# Interface mutations in a minibinder against PTS glucose transporter subunit IIA

The starting design was an 89-residue minibinder that laid four strands against PTS glucose transporter subunit IIA from Micrococcales. All structures and outcomes described here were computed, not measured.

Target sequence: MPDILSPLVGTVLPLSAVPDPLFAQGAMGPGVAIDPPADVVDAVAPIDGTLLQVFPHAFVVVADDGLAVLVHLGLDTVQLQGQGFTAFAAKGDRVSAGTPVIAYDVPAIRAAGLSSVVSVVVLERSADEVTVVGAEGADVLPGARLLSV

Starting binder sequence: DRRRRRRRYSLEVFLAKDDKGRYYVFISFDGNYDSSNVAVKYYKEGDNAYFIFYELDEDGRETDNYDLYRAYFDDDDDPVVELVARRRR

Binder Phe14, Ala16, Tyr24 and Phe26 covered a hydrophobic target patch that included Leu52, Phe55, Val60 and Leu70. Binder Ile27, Phe29, Val38, Val40 and Phe53 gathered around a second patch at target Pro21 and Leu22, while binder Tyr42 and Lys44 made polar contacts with target Glu124. Each variant was built from, and compared with, the best design so far, termed the working design.

## 1. S35K

With S35K, the binder was predicted to hold the target more firmly. Ser35, in a binder loop, had rested against target Pro21. Lysine kept that contact and formed salt bridges with target Asp20 and Asp76, a charge pairing that probably explains the gain. The mutation was carried forward.

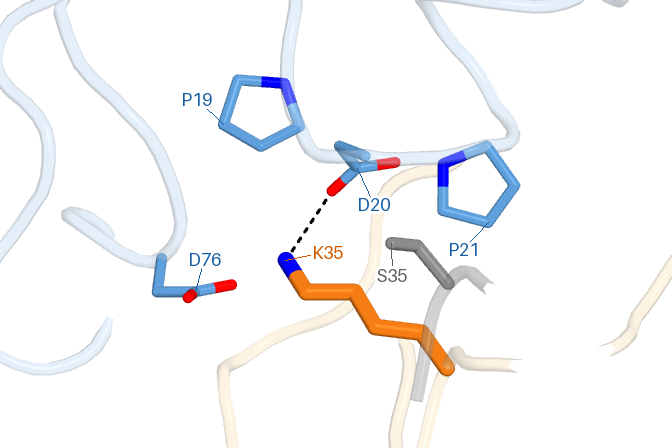
S35K near target Asp20, Pro21 and Asp76, with the old binder laid onto the new pose (old side chain gray, new orange, target residues blue). Each close-up shows one of several predicted models, with close polar atoms joined by dashes; the text goes by what most predictions agree on, which may be fewer bonds.

## 2. A39S and K44M

The A39S/K44M variant's predicted engagement with the target fell sharply. On binder strand 3, Ala39 had grazed target Gln25 and Lys44 had formed a salt bridge with target Glu124. The variant could not be placed reliably, so its contacts are unknown. Loss of the charge is a plausible but unisolated cause, and both mutations were dropped.

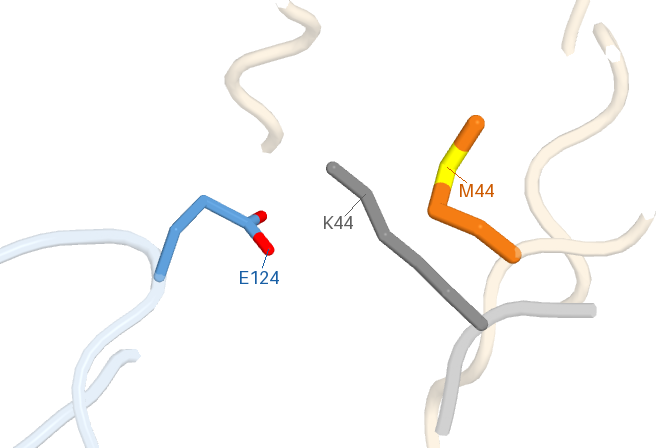
K44M beside target Glu124.

## 3. F14N and S28E

Upon mutation to F14N and S28E, the complex was predicted to form more readily. On binder strand 2, Ser28 had touched target Phe23, whereas Glu28 hydrogen-bonded to target His57 and His72 and lay against Val78. On strand 1, Asn14 retained target Phe55 but gave up the phenylalanine's contacts with Leu52, Gln53 and Val60. The histidine bonds may have outweighed the lost packing, although the mutations were not tested separately. Both were kept.

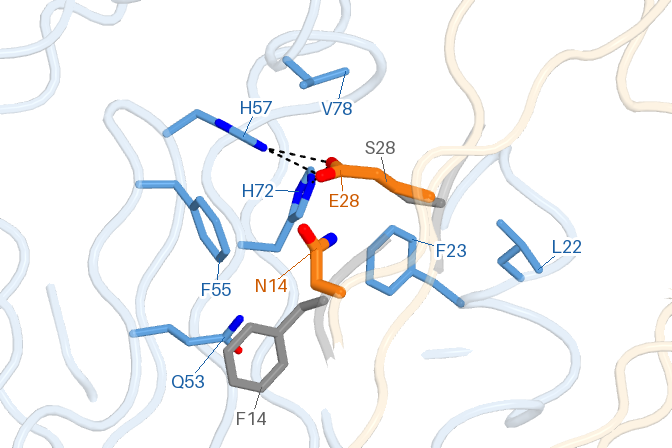
S28E and F14N with target Phe55, His57, His72 and Val78.

## 4. K44R

Modelling of K44R suggested better binding to the target. Arginine preserved the binder's salt bridge with target Glu124. Nearby target Met28 exchanged contact with binder Phe26 for contact with Phe51. These small shifts do not clearly explain the gain. Arg44 entered the working design.

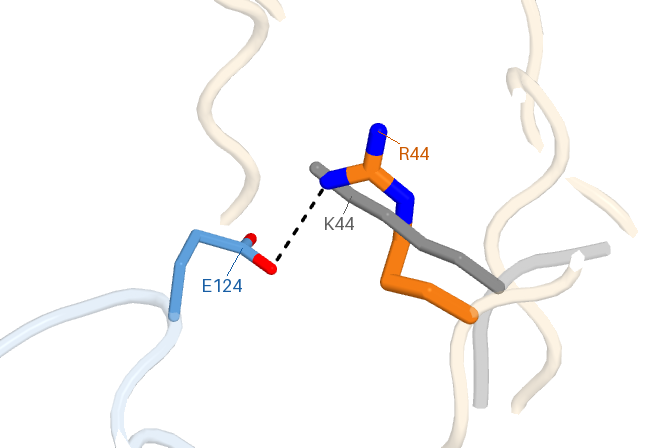
K44R beside target Glu124.

## 5. E28L

Taken on its own, E28L appeared to disfavor predicted binding strongly and was rejected. Binder Leu28 settled against target Phe55, but the hydrogen bonds to target His57 and His72 disappeared, as did the contact with Val78. Hydrophobic packing seemed a poor substitute for a polar partner to the histidines.

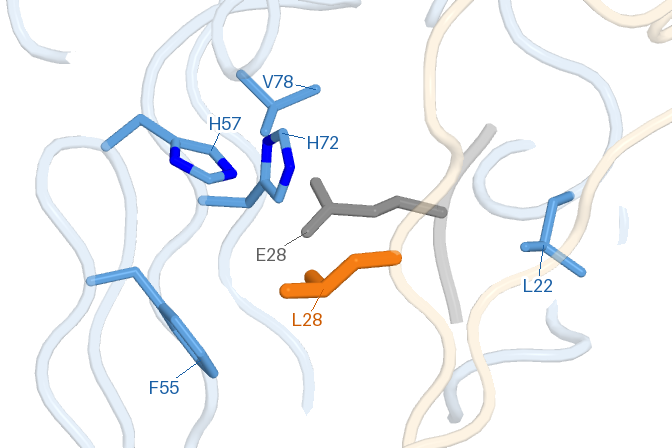
E28L among target Phe55, His57, His72 and Val78.

## 6. I27W

Engineered into the working design, I27W greatly loosened predicted binding and was discarded. Ile27, on binder strand 2, had contacted target Leu22 and Met28. Tryptophan kept Met28 but traded Leu22 for Ala27, and binder Phe29, Phe51 and Phe53 each lost a contact. The bulky ring probably disrupted a closely fitted hydrophobic cluster.

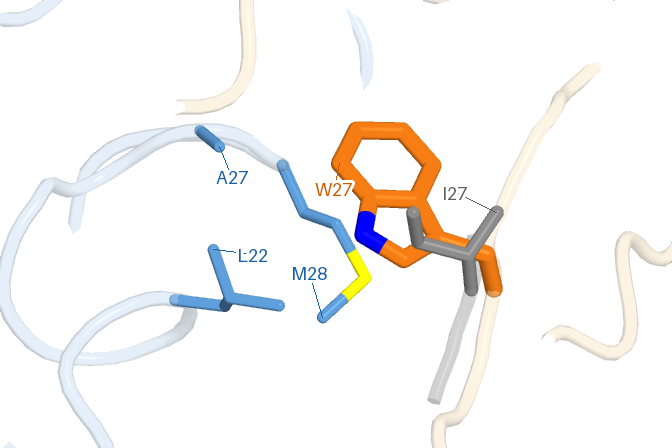
I27W with target Leu22, Ala27 and Met28.

## 7. F53Y

With F53Y, the binder was expected to hold the target less firmly. Phe53, on binder strand 4, had leaned on target Leu22, whereas tyrosine made no consistent target contact. The added hydroxyl may have been hard to accommodate at this nonpolar site, and Phe53 was retained.

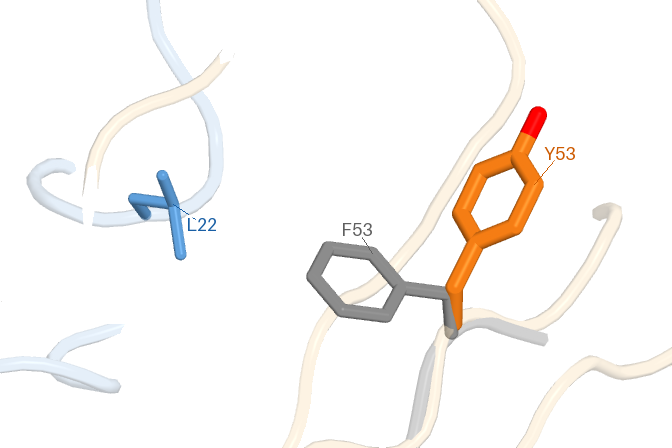
F53Y beside target Leu22.

## 8. K17R, Y33E and E62R

The K17R/Y33E/E62R variant's computed engagement with the target intensified. Binder position 17, on strand 1, only brushed target Leu52 before and after, and loop positions 33 and 62 had no stable target contact in either form. Binder Lys35 lost its packing against target Asp20. The contacts do not explain the improvement, but all three mutations were carried forward.

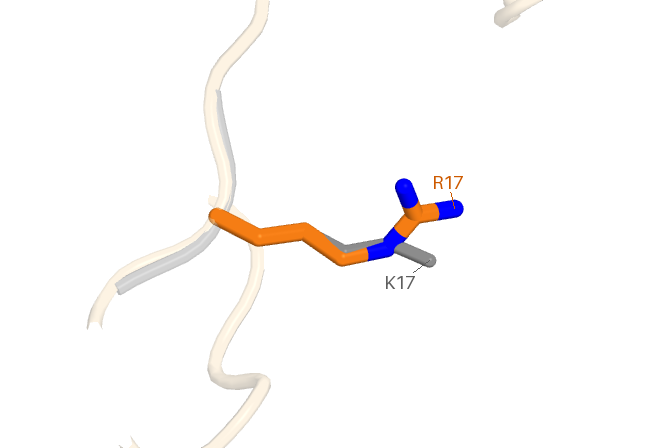
K17R, with no target residue close enough to be drawn.

## 9. R5K, F26L and A39S

Upon introduction of R5K, F26L and A39S, the modelled complex formed less readily. Phe26, on binder strand 2, had spanned target Phe55, Val60 and Leu70, of which leucine reached only Leu70. Binder Ser39 gained a hydrogen bond to target Gln25, and loop position 5 stayed out of the interface. Reduced hydrophobic coverage may have contributed, though the effects could not be separated. None of the mutations was kept.

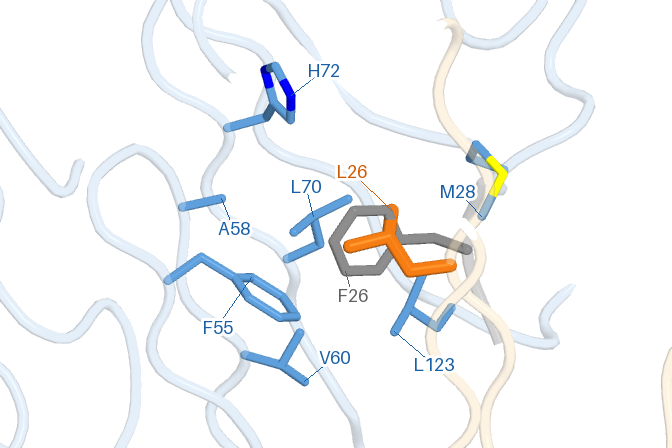
F26L facing target Phe55, Val60 and Leu70.

## 10. E12I

Modelling of E12I suggested essentially unchanged binding. Glu12, on binder strand 1, had no persistent target contact in the working design, while isoleucine reached target Val78. This extra nonpolar contact apparently added little, and the mutation was not adopted.

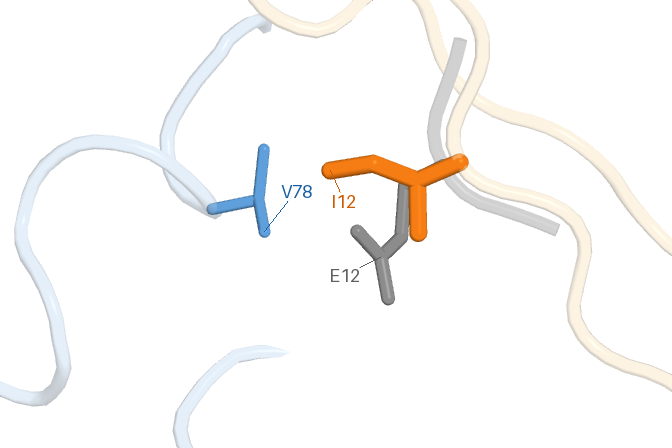
E12I beside target Val78.

## 11. R22L

By itself, R22L was predicted to disfavor binding severely. Arg22, on binder strand 2, had hydrogen-bonded to the backbone of target Asp64 and Asp65 and rested on Gly66. Leucine, whose side chain cannot donate hydrogen bonds, made no lasting target contact. Arg22 probably anchored this target loop and was retained.

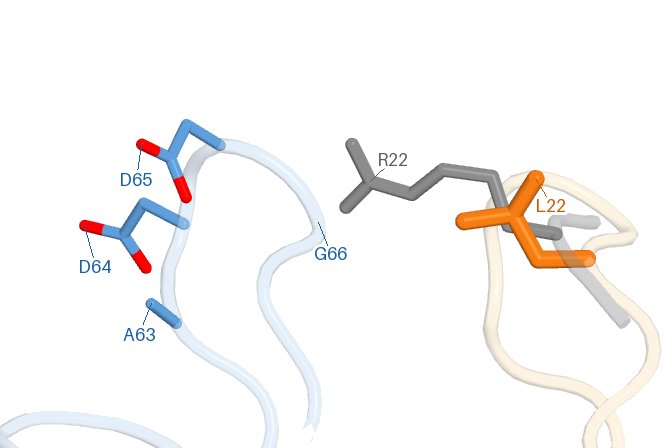
R22L near target Asp64, Asp65 and Gly66.

## 12. G31A

Introduced into the working design, G31A loosened predicted binding and was dropped. Both glycine and alanine at this binder loop position only skimmed target Asp76 and Gln79, so the contacts offer no explanation. The loop may need a backbone conformation that glycine adopts more easily.

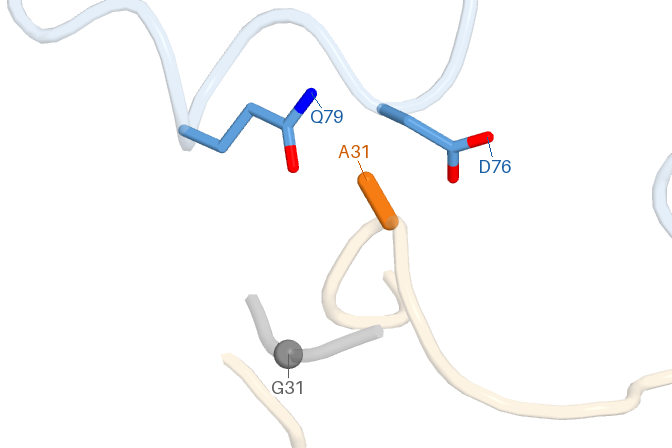
G31A near target Asp76 and Gln79, with the old binder laid onto the new pose.

## 13. E28K

With E28K, the binder was predicted to hold the target far less firmly. Binder Lys28 touched target His72 but reproduced neither of glutamate's hydrogen bonds to His57 and His72. Together with E28L, this suggested that the site favors a hydrogen-bond acceptor, probably an acidic one. Glu28 stayed.

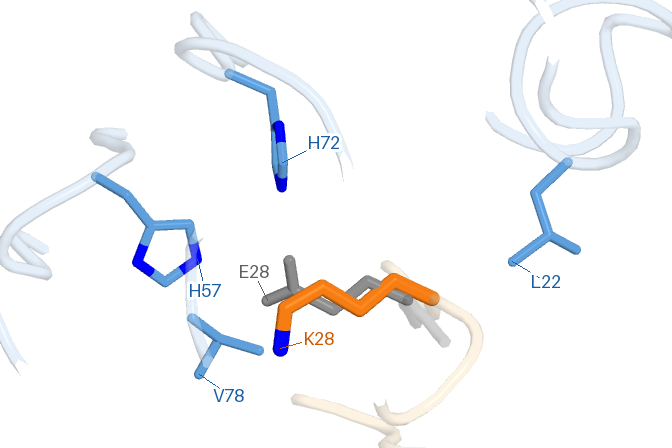
E28K with target His57, His72 and Val78.

## 14. F26L, Y42S and D64E

The F26L/Y42S/D64E variant's predicted engagement weakened, and it was set aside. This time binder Leu26 kept target Phe55, Val60 and Leu70 and added Leu123, so fewer partners at this position could not be the cause. On binder strand 3, Ser42 lost tyrosine's packing and hydrogen bond with target Glu124 and bonded instead to the backbone of target Ala27. Binder loop position 64 remained uninvolved. Removing either aromatic ring could have mattered.

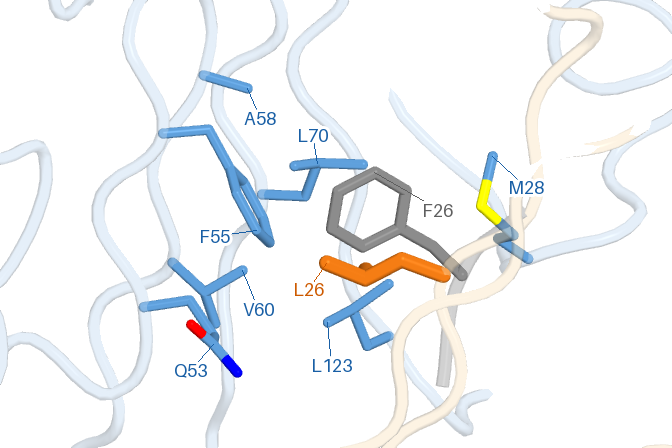
F26L with target Phe55, Val60, Leu70 and Leu123.

## 15. Y24F and D30A

Upon introduction of Y24F and D30A, the modelled complex formed about as readily. Phe24, on binder strand 2, still covered target Leu52, Val62 and Ala68, but lost Leu123 and the hydrogen bond to the Gly66 backbone. Binder loop position 30 stayed in marginal contact with target Val78 and Gln79. The tyrosine hydroxyl thus seemed dispensable in this combination. Neither mutation was adopted.

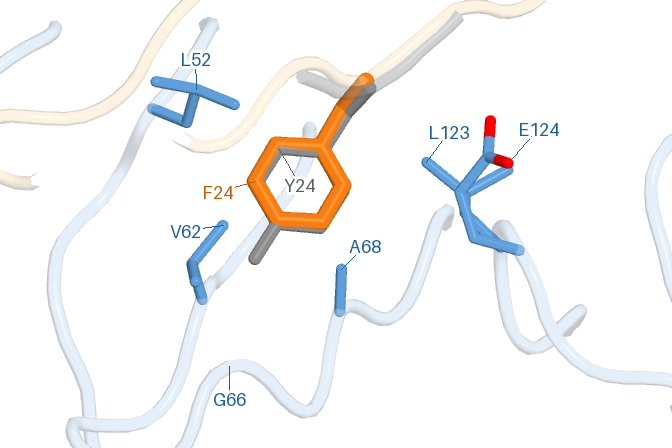
Y24F among target Leu52, Val62, Gly66 and Ala68.

## 16. R44K

Modelling of the reversion R44K suggested little change in binding. Binder Lys44 maintained the salt bridge with target Glu124 and also packed against it. Arginine's earlier advantage was not evident in this background, implying that the charge mattered more than the residue carrying it. Arg44 remained.

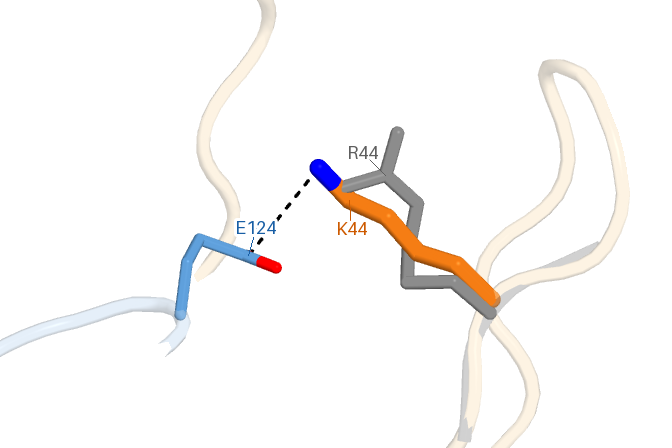
R44K beside target Glu124.

## 17. D18E

Taken alone, D18E appeared to disfavor computed binding heavily and was rejected. Asp18, on binder strand 1, had lightly touched target Leu52 and Val62. Glutamate packed against Leu52, but binder Arg22 lost its hold on target Asp64, Asp65 and Gly66. The longer side chain may have displaced that arginine, consistent with the large cost of R22L.

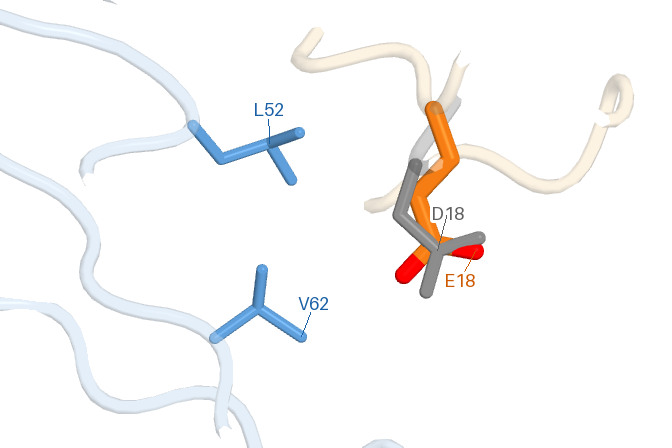
D18E near target Leu52 and Val62.

## 18. R44V

Engineered into the working design, R44V loosened predicted binding and was not kept. The short, uncharged valine scarcely reached target Glu124, and the salt bridge was lost. This supported a preference for a long, positively charged side chain at binder position 44.

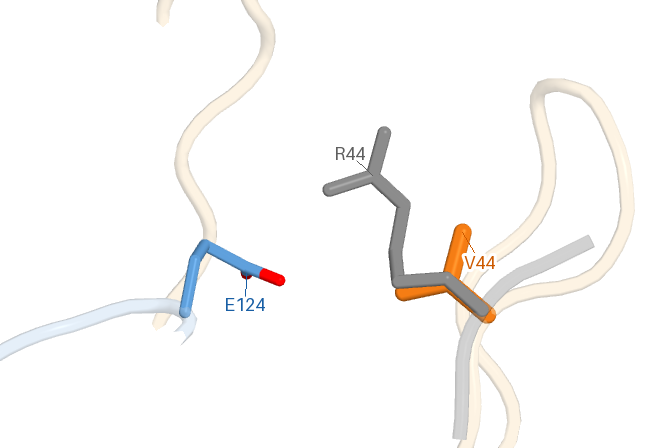
R44V beside target Glu124.

## Final design and interface preferences

The best design overall was variant 8, which carried F14N, K17R, S28E, Y33E, S35K, K44R and E62R. It was predicted to bind far better than the starting design, and its interface was modelled with confidence.

Final binder sequence: DRRRRRRRYSLEVNLARDDKGRYYVFIEFDGNEDKSNVAVKYYREGDNAYFIFYELDEDGRRTDNYDLYRAYFDDDDDPVVELVARRRR

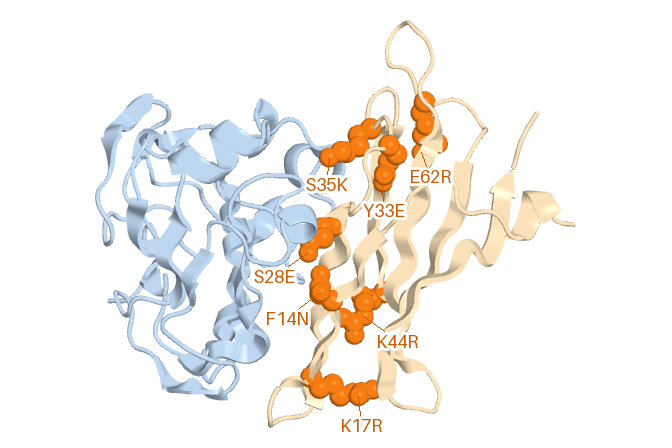
The final complex, with the target pale blue, the binder pale orange and side chains that differ from the start as orange spheres.

The predictions favor closely fitted nonpolar side chains over both hydrophobic patches of the target. Aromatic rings at binder positions 24 and 26 cover target Leu52, Phe55, Val60, Val62 and Leu70. Binder Ile27, Phe29, Val38, Val40, Phe51 and Phe53 enclose target Pro21, Leu22 and Met28, supported by backbone hydrogen bonds from binder Val38 and Val40 to target Gln25.

Around this core, they favor matched polar partners: glutamate at binder position 28 for target His57 and His72, lysine at 35 for Asp20 and Asp76, arginine at 22 for the Asp64 and Asp65 backbone, and arginine or lysine at 44, alongside binder Tyr42, for target Glu124.

They argue against leucine or lysine at binder position 28, leucine at 22, an uncharged residue at 44, tryptophan's bulk at 27 and an added hydroxyl at 53. They also favor leaving binder Asp18 and Gly31 unchanged, since a single extra carbon at either position weakened predicted binding even though both residues hardly touched the target.